The binder studied here, a nanobody, covered a patch of a cyclophilin-like protein from Cohaesibacter where short stretches of strand meet their neighbouring loops. That surface offers aromatic and aliphatic side chains, exposed backbone groups and a little negative charge. Nothing was made or tested in a laboratory: all structures and binding effects are computed predictions.

Target sequence: MLVIASVGTSGAKAEEGKTKAMATETRITLTIKGTVINAVLNDSKTAKDLLDRLPLTLQLQGYEFDFCGVMPEGLAYKESDATTGWKNGDIAFGPGANWFTILYGGEEQSGDSGPLVKFGRISDPLSRLDALPRSISVTLAKAD

Starting nanobody: EVQLVESGGGLVQAGGSLRLSCVASGINIINNLMAWYRQPPGNERDWVATIQNDVTAYADSVKGRFTVSRDNAKNTLYLQMNSLEPEDTATYYCWDKFGNIWGQGTLVTVSS

In silico complex, binder last:
């Protein structure tokens, strides 16, 4: 067979990752000075807006619970998606100050914090963030 | 003790300009993510502008009219407000993310 099915089609599971492999989530990478960290975005309005802008480089500063940076043009979001609290590993947009954030700590203390639009999460172990310097340049790109 | 103190508010006619200052003490604001918010009378606090390093962002209602800036040597955040409208009437607050500190606010009243 062998057909060439370009099967690429069959190998298209990677491609299908963008169509229907299964998850409602889309894989992205975060690259900092050659370190590549894996993450996923959900299928929210905010996630789709970010995907349309990739590849995108952001300057982030490290704080007690997150790496955070200003977005000159904010992400689109549904008001109902902006909720208080977070889980460690969340990737979020803060409409209250137009910021992008990667949250790595403080989930037990987060209950009234926000609101934030959680639209993705780090899929690698969070300990991979520990070695990063306090000021980082992160390039976000679609995986594959 | 860490404080942010806003000043420069006042009464101004529509179309006018004001510059607000936010002087920080007890904390170094160099390159920190800082923001201006405003609370119109009887309303919730709304985001106005954010700065981190040299990157800025603005609420749609103020784009093109307001400019946020910072003088690191004076440890001071500014908000230049031009082409003021009555809807800009509010108490304006500055906020610093690193210290999670708010100022006490400065009132801006824009009359027709």
């Amino acid at each position: 067979m062998l057909v060439i099915a370009s099967v690429g089609t069959s190998g298209a599971k990677a491609e299908e990752g963008k169509t229907k492999a299964m998850a409602t989530e889309t894989r992205i990478t975060l690259t900092i000075k050659g370190t590549v960290i894996n993450a996923v975005l959900n299928d929210s309005k905010t996630a789709k807006d970010l995907l349309d802008r990739l590849p995108l480089t952001l300057q982030l500063q490290g704080y007690e619970f997150d790496f955070c940076g200003v977005m000159p043009e904010g992400l689109a979001y549904k008001e109902s998606d902006a909720t208080t609290g977070w889980k460690n590993g969340d990737i979020a947009f803060g409409p209250g100050a137009n910021w992008f954030t990667i949250l790595y700590g403080g989930e037990e203390q987060s209950g009234d914090s926000g609101p934030l639009v959680k639209f993705g999460r780090i899929s690698d172990p969070l300990s991979r963030l520990d070695a990063l310097p306090r000021s980082i340049s992160v390039t976000l790109a679609k995986a594959d | 003790e860490v404080q942010l103190v806003e000043s420069g508010g006042g009464l101004v006619q529509a179309g006018g300009s004001l510059r607000l200052s936010c002087v920080a003490s007890g904390i170094n604001i160099i390159n920190n993510l800082m923001a201006w918010y405003r609370q119109p009378p009887g309303n919730e606090r709304d985001w106005v502008a954010t700065i981190q390093n040299d990157v800025t962002a603005y609420a749609d209602s103020v784009k093109g009219r307001f400019t946020v800036s910072r003088d690191n040597a004076k440890n001071t955040l500014y908000l230049q407000m031009n082409s003021l409208e009555p809807e800009d009437t509010a108490t304006y607050y500055c906020w610093d993310k690193f210290g999670n500190i708010w100022g006490q606010g400065t009132l801006v009243t824009v009359s027709s």

Residues are numbered sequentially along each chain, not by an antibody scheme. The starting nanobody engaged the target through its three binding loops, CDR1, CDR2 and CDR3, and through Tyr37 and Trp47 in its framework. It served as the first running best.

## Variant 1: Asn32His

The binder's Asn32, in CDR1, only grazed the target's Tyr63. Asn32His yielded a binder predicted to grip the target more firmly than the starting design, and it became the running best.

His32 also just grazed Tyr63, but its neighbours gained contacts. The binder's Asn31 met the target's Gln61 and made a backbone hydrogen bond with Tyr63, while Leu33 reached the target's Cys68. Elsewhere, the binder's Gln52 let go of Val70, and Lys97 of Tyr63. The benefit probably came indirectly, from a better seating of CDR1.

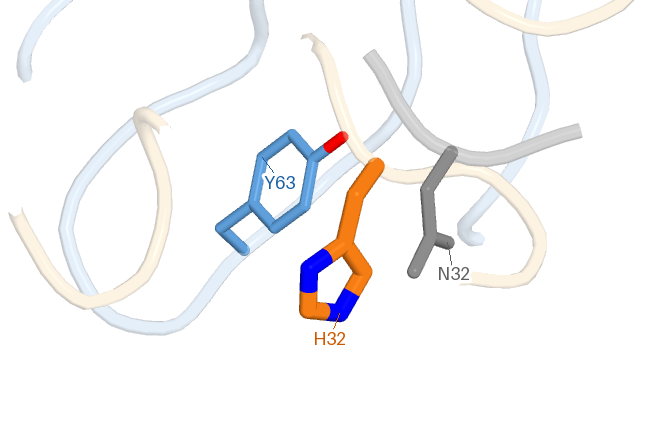
Asn32His beside the target's Tyr63, with the old side chain in gray, the new one in orange and the target in blue. These views use one predicted model apiece and draw its polar contacts as dashes; the text goes by what most predictions agree on, which may be fewer bonds.

## Variant 2: Gly99Val and Asn100Asp

Neither Gly99 nor Asn100, both in the binder's CDR3, had any lasting contact with the target. Under Gly99Val and Asn100Asp, predicted affinity went up, and both were carried forward.

The new residues made no steady contact either, so the interface offered no explanation. Valine is less flexible than glycine and may have steadied the loop, but the two mutations were never separated.

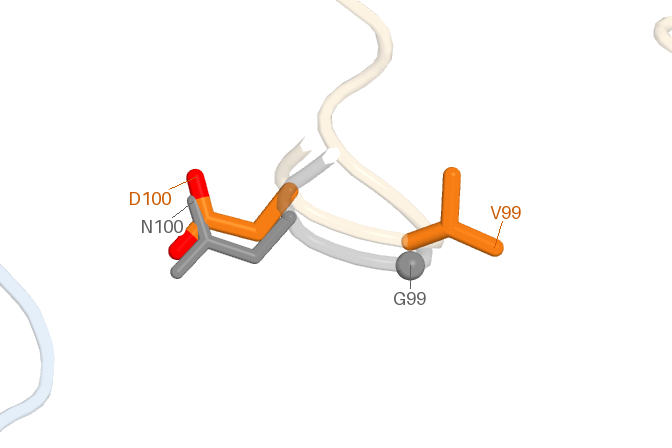
Gly99Val and Asn100Asp, with no target residue near enough to be drawn.

## Variant 3: Ala35Gly and Thr50Asn

Ala35, at the end of the binder's CDR1, brushed the target's Ala97. Thr50, in CDR2, rested against the target's Val70 and Ala97 and hydrogen-bonded to the Ala97 backbone. In a word or two, the prediction for Ala35Gly with Thr50Asn was much worse, and the pair was dropped.

Asn50 kept the hydrogen bond and the Val70 contact but no longer nestled against Ala97, and Gly35 made no steady contact. The binder's Tyr37 lost its hold on the target's Gly96, and Asn31 left Gln61. Each mutation removed a methyl group, which may have loosened the fit around Ala97.

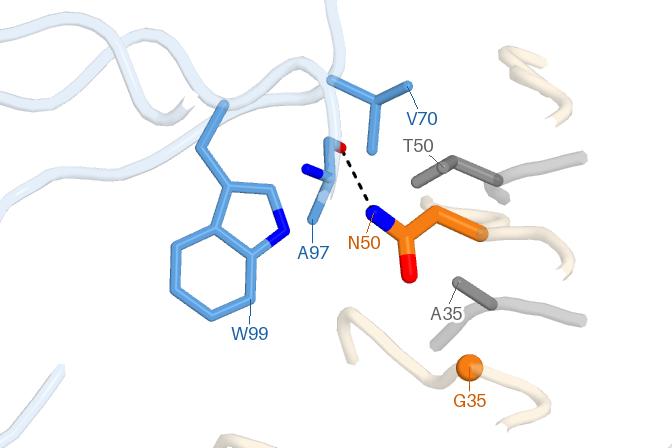
Ala35Gly and Thr50Asn near the target's Val70, Ala97 and Trp99.

## Variant 4: Phe98Tyr

Phe98, in the binder's CDR3, leaned on the target's Tyr63. With Phe98Tyr, modelled binding was essentially unaffected, so phenylalanine stayed.

Tyr98 leaned on the same residue, and the binder's Ala57 picked up a contact with the target's Asn98. The added hydroxyl found no hydrogen-bonding partner on the target, which likely explains why the rings were interchangeable.

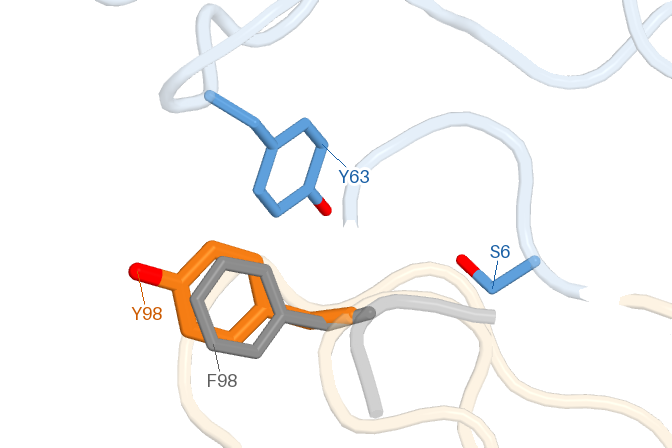
Phe98Tyr with the target's Tyr63 and Ser6.

## Variant 5: Thr56Ser

Thr56, in the binder's CDR2, lay at the fringe of the target's Val70 and Pro72. Thr56Ser was predicted to leave binding about as it was, and was not kept.

Ser56 made the same glancing contacts. The methyl group that distinguishes threonine from serine apparently contributed little here.

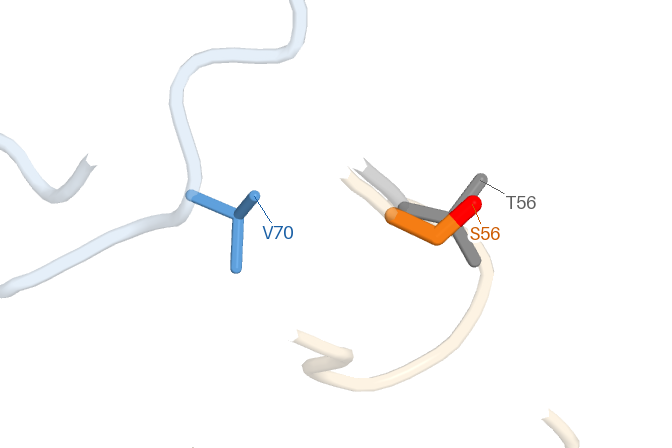
Thr56Ser beside the target's Val70.

## Variant 6: Leu33Ile and Phe98Pro

In the running best, Leu33 of CDR1 sat against the target's Gly69, Val70 and Trp99, and Phe98 against Tyr63. Leu33Ile with Phe98Pro yielded a binder expected to hold the target more firmly, and it became the new running best.

Ile33 shifted toward the target's Tyr63 and Cys68, keeping Trp99 and making a backbone hydrogen bond with Tyr63. Pro98 preserved the Tyr63 contact. The binder's Gln52 settled against Gly69 and added hydrogen bonds to the backbones of Gln59 and Val70, although Tyr37 and Thr50 lost some packing. Isoleucine's branching may have made room for Gln52, and proline may have stiffened CDR3, but neither can take the credit alone.

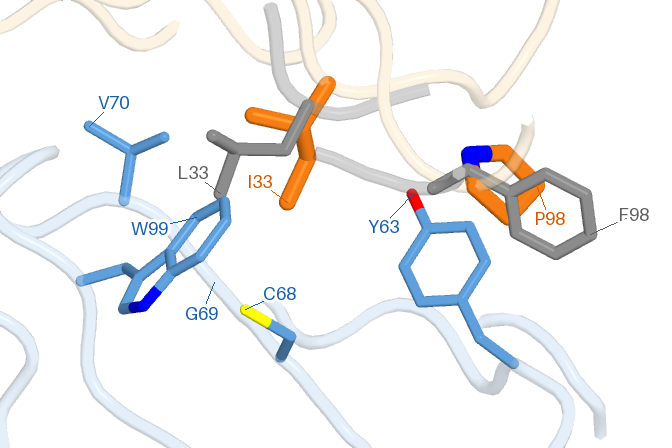
Leu33Ile and Phe98Pro among the target's Tyr63, Cys68, Gly69, Val70 and Trp99.

## Variant 7: Pro98Thr

The binder's Pro98 rested its ring on the target's Tyr63. Under Pro98Thr, computed affinity fell sharply, and proline was retained.

Thr98 still touched Tyr63 and even hydrogen-bonded to it. However, the binder's Ile33 lost its backbone hydrogen bond with Tyr63, Lys97 slipped off that residue, and Asn31 left the target's Gln61. The new bond seems to have been poor compensation for disturbing the surrounding loops.

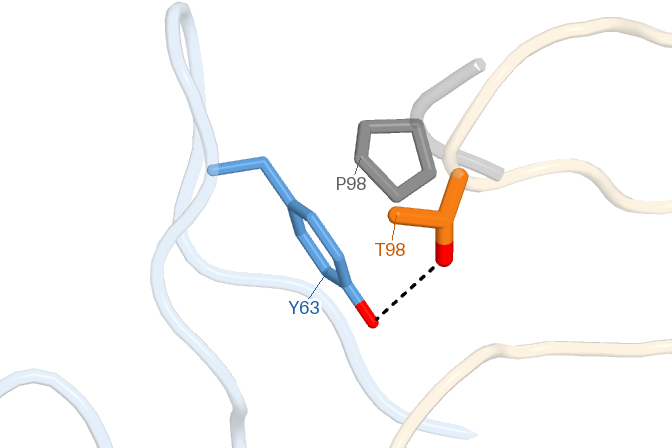
Pro98Thr beside the target's Tyr63.

## Variant 8: Ala35Glu and Lys97Gly

The binder's Ala35 had no steady target contact. Lys97, in CDR3, lay along the target's Tyr63, Cys68 and Trp99 and formed a salt bridge with Asp66. The computed verdict on Ala35Glu with Lys97Gly was far worse, and both were discarded.

No reliable binding arrangement emerged. Glycine can supply neither lysine's greasy stem nor its charged tip, and glutamate may have pushed a charge into a cramped space. Either could have been responsible.

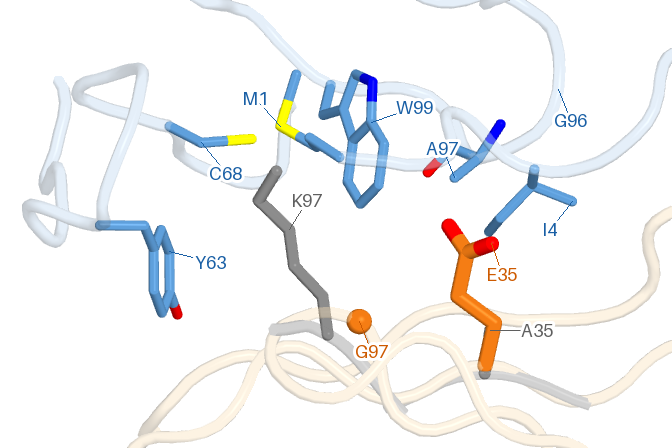
Ala35Glu and Lys97Gly, superimposed on the earlier design's pose, near the target's Tyr63, Cys68, Ala97 and Trp99.

## Variant 9: Ala35Gln and Gln52Phe

While the binder's Ala35 stood clear of the target, Gln52 in CDR2 lay against Gly69 and Val70 and hydrogen-bonded to the backbones of Gln59, Cys68 and Val70. With Ala35Gln and Gln52Phe, predicted binding suffered, and the running best stood.

Phe52 spread across the target's Gln59, Leu60, Gln61, Gly69 and Val70, but without hydrogen bonds. Gln35 touched and hydrogen-bonded to the target's Trp99, while Ile33 was drawn away from it and Tyr37 lost its bond to Gly96. The added bulk probably could not repay the lost bonds to the target's backbone.

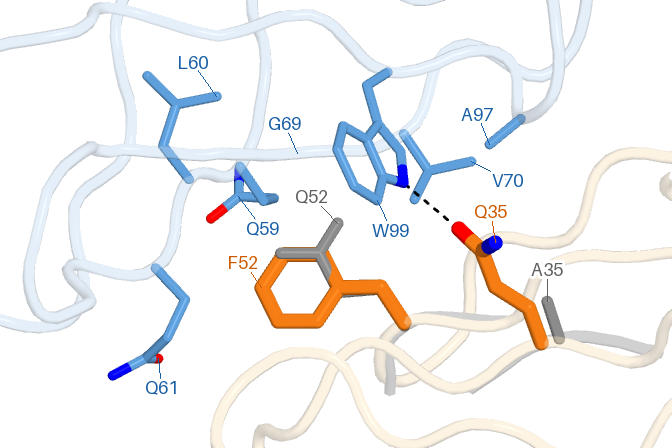
Ala35Gln and Gln52Phe with the target's Gln59, Leu60, Gln61, Gly69, Val70, Ala97 and Trp99.

## Variant 10: Ile33Leu and Pro98Ala

The binder's Ile33 touched the target's Tyr63, Cys68 and Trp99, and Pro98 touched Tyr63. Ile33Leu with Pro98Ala left modelled binding about where it was, and the pair was not adopted.

Leu33 turned toward Val70 while keeping Trp99 and the backbone bond with Tyr63, and Ala98 still reached Tyr63. The binder's Gln52 gave up its bonds to Gln59 and Val70 but gained one to Tyr63, and Tyr37 and Thr50 recovered their packing. These trades apparently balanced, so proline was dispensable at 98, at least alongside Leu33.

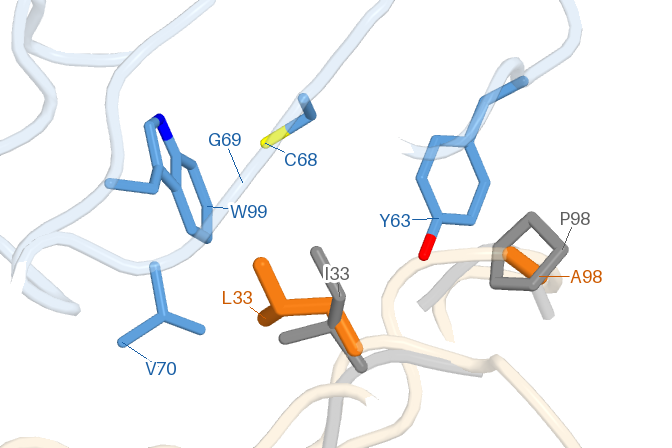
Ile33Leu and Pro98Ala among the target's Tyr63, Cys68, Gly69, Val70 and Trp99.

## Variant 11: Ile33Leu and Ala57Ser

Ile33 bridged the target's Tyr63, Cys68 and Trp99, while Ala57, in the binder's CDR2, fitted against Pro72 and Asn98. Ile33Leu with Ala57Ser yielded a binder predicted to grip less firmly than the running best, so it was set aside.

Leu33 and Gln52 rearranged as in the previous variant. Ser57 hydrogen-bonded to the target's Asn98 and to the backbones of Met71 and Pro72. A hydroxyl must shed water to make such bonds, which may have cancelled their value, though leucine paired with Pro98 could also have been the cause.

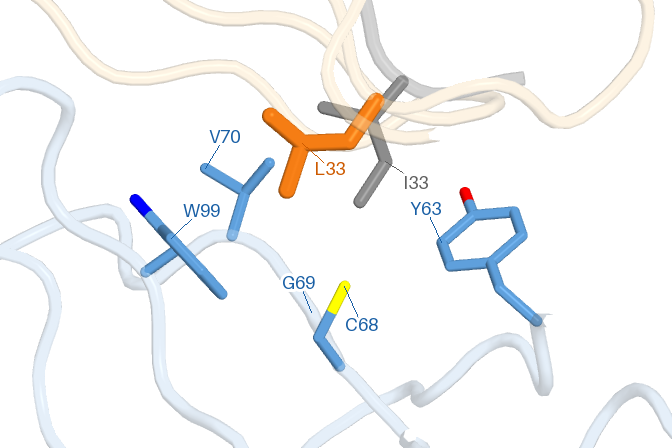
Ile33Leu among the target's Tyr63, Cys68, Gly69, Val70 and Trp99.

## Variant 12: Ala35Met and Thr50Glu

The binder's Ala35 made no lasting contact, whereas Thr50 touched the target's Val70 and bonded to the Ala97 backbone. Under Ala35Met and Thr50Glu, expected affinity dropped steeply, and neither was kept.

The model could not place this binder with confidence. Both side chains were longer than the originals and may have crowded the interface, with glutamate also bringing a charge next to the nonpolar Val70.

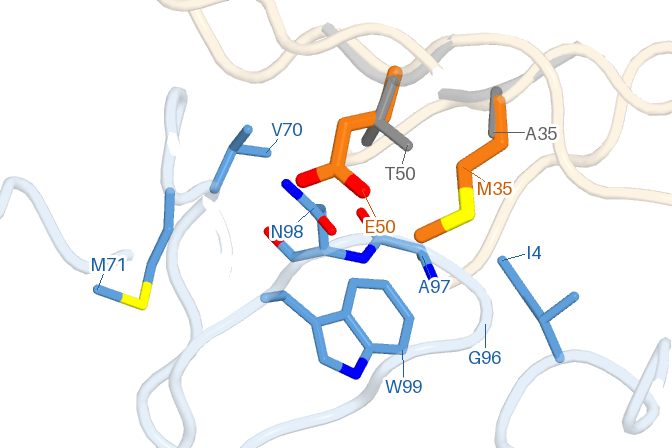
Ala35Met and Thr50Glu, superimposed on the earlier design's pose, near the target's Val70, Met71, Gly96, Ala97, Asn98 and Trp99.

## Variant 13: Val55Glu

Val55, in the binder's CDR2, covered the target's Val70 and Pro72. In a word, the prediction for Val55Glu was worse, and valine stayed.

Glu55 lost Val70 and only skimmed Pro72. These nonpolar residues offer nothing to a carboxylate, so the likely cost was the loss of hydrophobic cover.

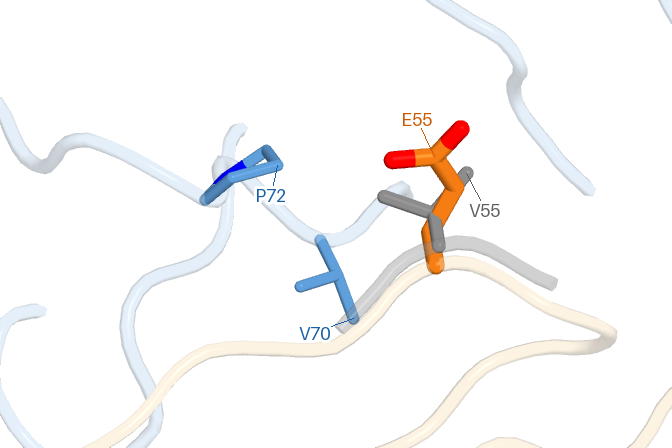
Val55Glu beside the target's Val70 and Pro72.

## Variant 14: Ile33Val

The binder's Ile33 reached past the target's Tyr63 to Cys68 and Trp99. With Ile33Val, computed binding suffered badly, and isoleucine was retained.

Val33 kept Tyr63 and touched Val70, but reached neither Cys68 nor Trp99. The binder's Gln52 also lost Gln59 and Gly69, and Lys97 lost Tyr63, despite gains elsewhere. Valine, one carbon smaller than isoleucine or leucine, was probably too short to fill this site.

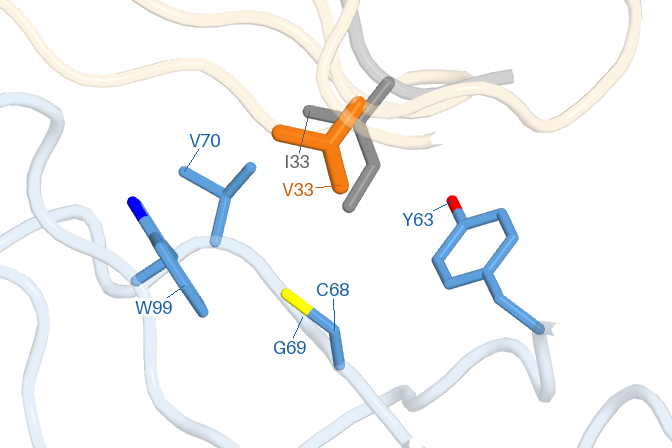
Ile33Val among the target's Tyr63, Cys68, Gly69, Val70 and Trp99.

## Variant 15: Ile33Val and Val55Gly

The binder's Ile33 occupied the site by the target's Tyr63, Cys68 and Trp99, and Val55 lay over Val70 and Pro72. Ile33Val with Val55Gly was predicted to weaken binding greatly, and was rejected.

No dependable pose was found. Ile33Val had been costly by itself, and removing the side chain at 55 presumably stripped away further nonpolar contact.

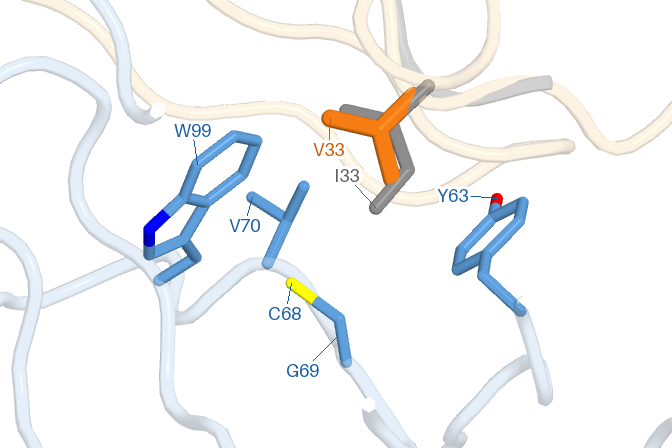
Ile33Val, superimposed on the earlier design's pose, among the target's Tyr63, Cys68, Gly69, Val70 and Trp99.

## Variant 16: Ala57Asp and Asp100Leu

The binder's Ala57 sat against the target's Pro72 and Asn98, while Asp100 only grazed Leu2. Ala57Asp with Asp100Leu yielded a binder expected to grip far less firmly, and the running best was unchanged.

The binder's placement was again too uncertain to read contacts. Aspartate may have been hard to accommodate against Pro72, close to the target's acidic Glu73, but a cost from Asp100Leu cannot be excluded.

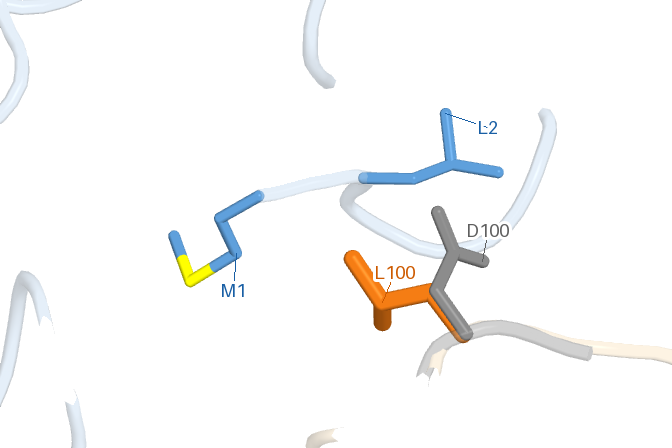
Asp100Leu, superimposed on the earlier design's pose, near the target's Met1 and Leu2.

## Variant 17: Pro98Leu

The binder's Pro98 lay against the target's Tyr63. Under Pro98Leu, predicted affinity went down markedly, and proline stayed.

Leu98 kept that contact, but the binder's Asn31 and Ile33 lost their backbone hydrogen bonds with Tyr63, and Asn31 left Gln61. As with threonine, the damage appeared in CDR1. Size alone cannot explain it, since aromatic rings had been accommodated alongside Leu33. Position 98 may instead influence how the two loops fit together around Tyr63.

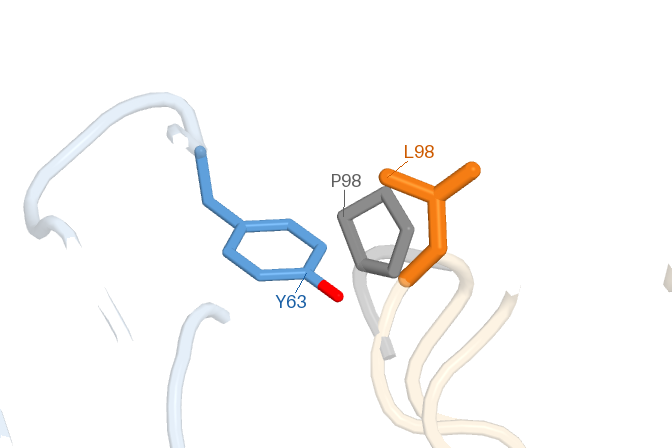
Pro98Leu beside the target's Tyr63.

## The final design and what the target wants

The best design overall was variant 6, carrying Asn32His, Leu33Ile, Phe98Pro, Gly99Val and Asn100Asp. It was predicted to bind far better than the start, with a confidently modelled interface.

Final nanobody: EVQLVESGGGLVQAGGSLRLSCVASGINIINHIMAWYRQPPGNERDWVATIQNDVTAYADSVKGRFTVSRDNAKNTLYLQMNSLEPEDTATYYCWDKPVDIWGQGTLVTVSS

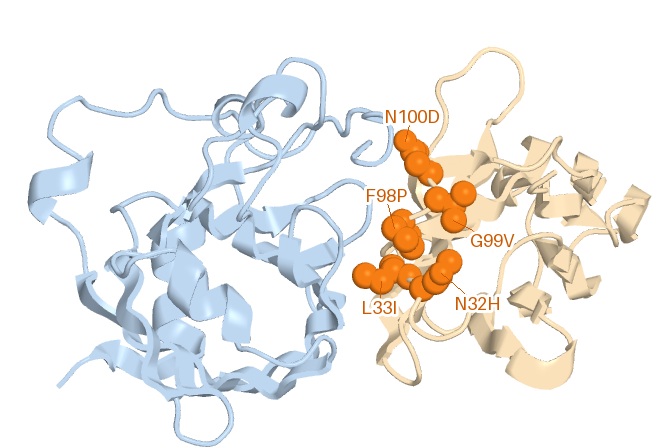
The final complex, with the target in pale blue, the binder in pale orange and the side chains that differ from the start as orange spheres.

The predictions favor a binder that surrounds the target's Tyr63, Cys68 and Trp99. That calls for isoleucine or leucine at binder position 33, backbone hydrogen bonds with Tyr63 from positions 31 and 33, and Trp95 against Trp99. Lys97 suits the same site, with a stem for packing and a charge for the target's Asp66. Alongside Ile33, proline is preferred at 98. His32 and the Val99 and Asp100 pair are also favored, probably for indirect reasons.

Along the target's Val70 and Pro72, the predictions favor a nonpolar residue at binder position 55 and a glutamine at 52 that can bond to exposed backbone. Compact Ala35, Thr50 and Ala57 appear safest, although they were only changed alongside other mutations. In the framework, Tyr37 and Trp47 hold the target's loop around Gly96, and Lys63 pairs with its Glu73.

The predictions argue against valine at 33, threonine or leucine at 98, and glutamate at 55, and more tentatively against bulk at 35 or acids at 50 and 57. They also caution against adding a hydrogen bond at the expense of the contacts around it.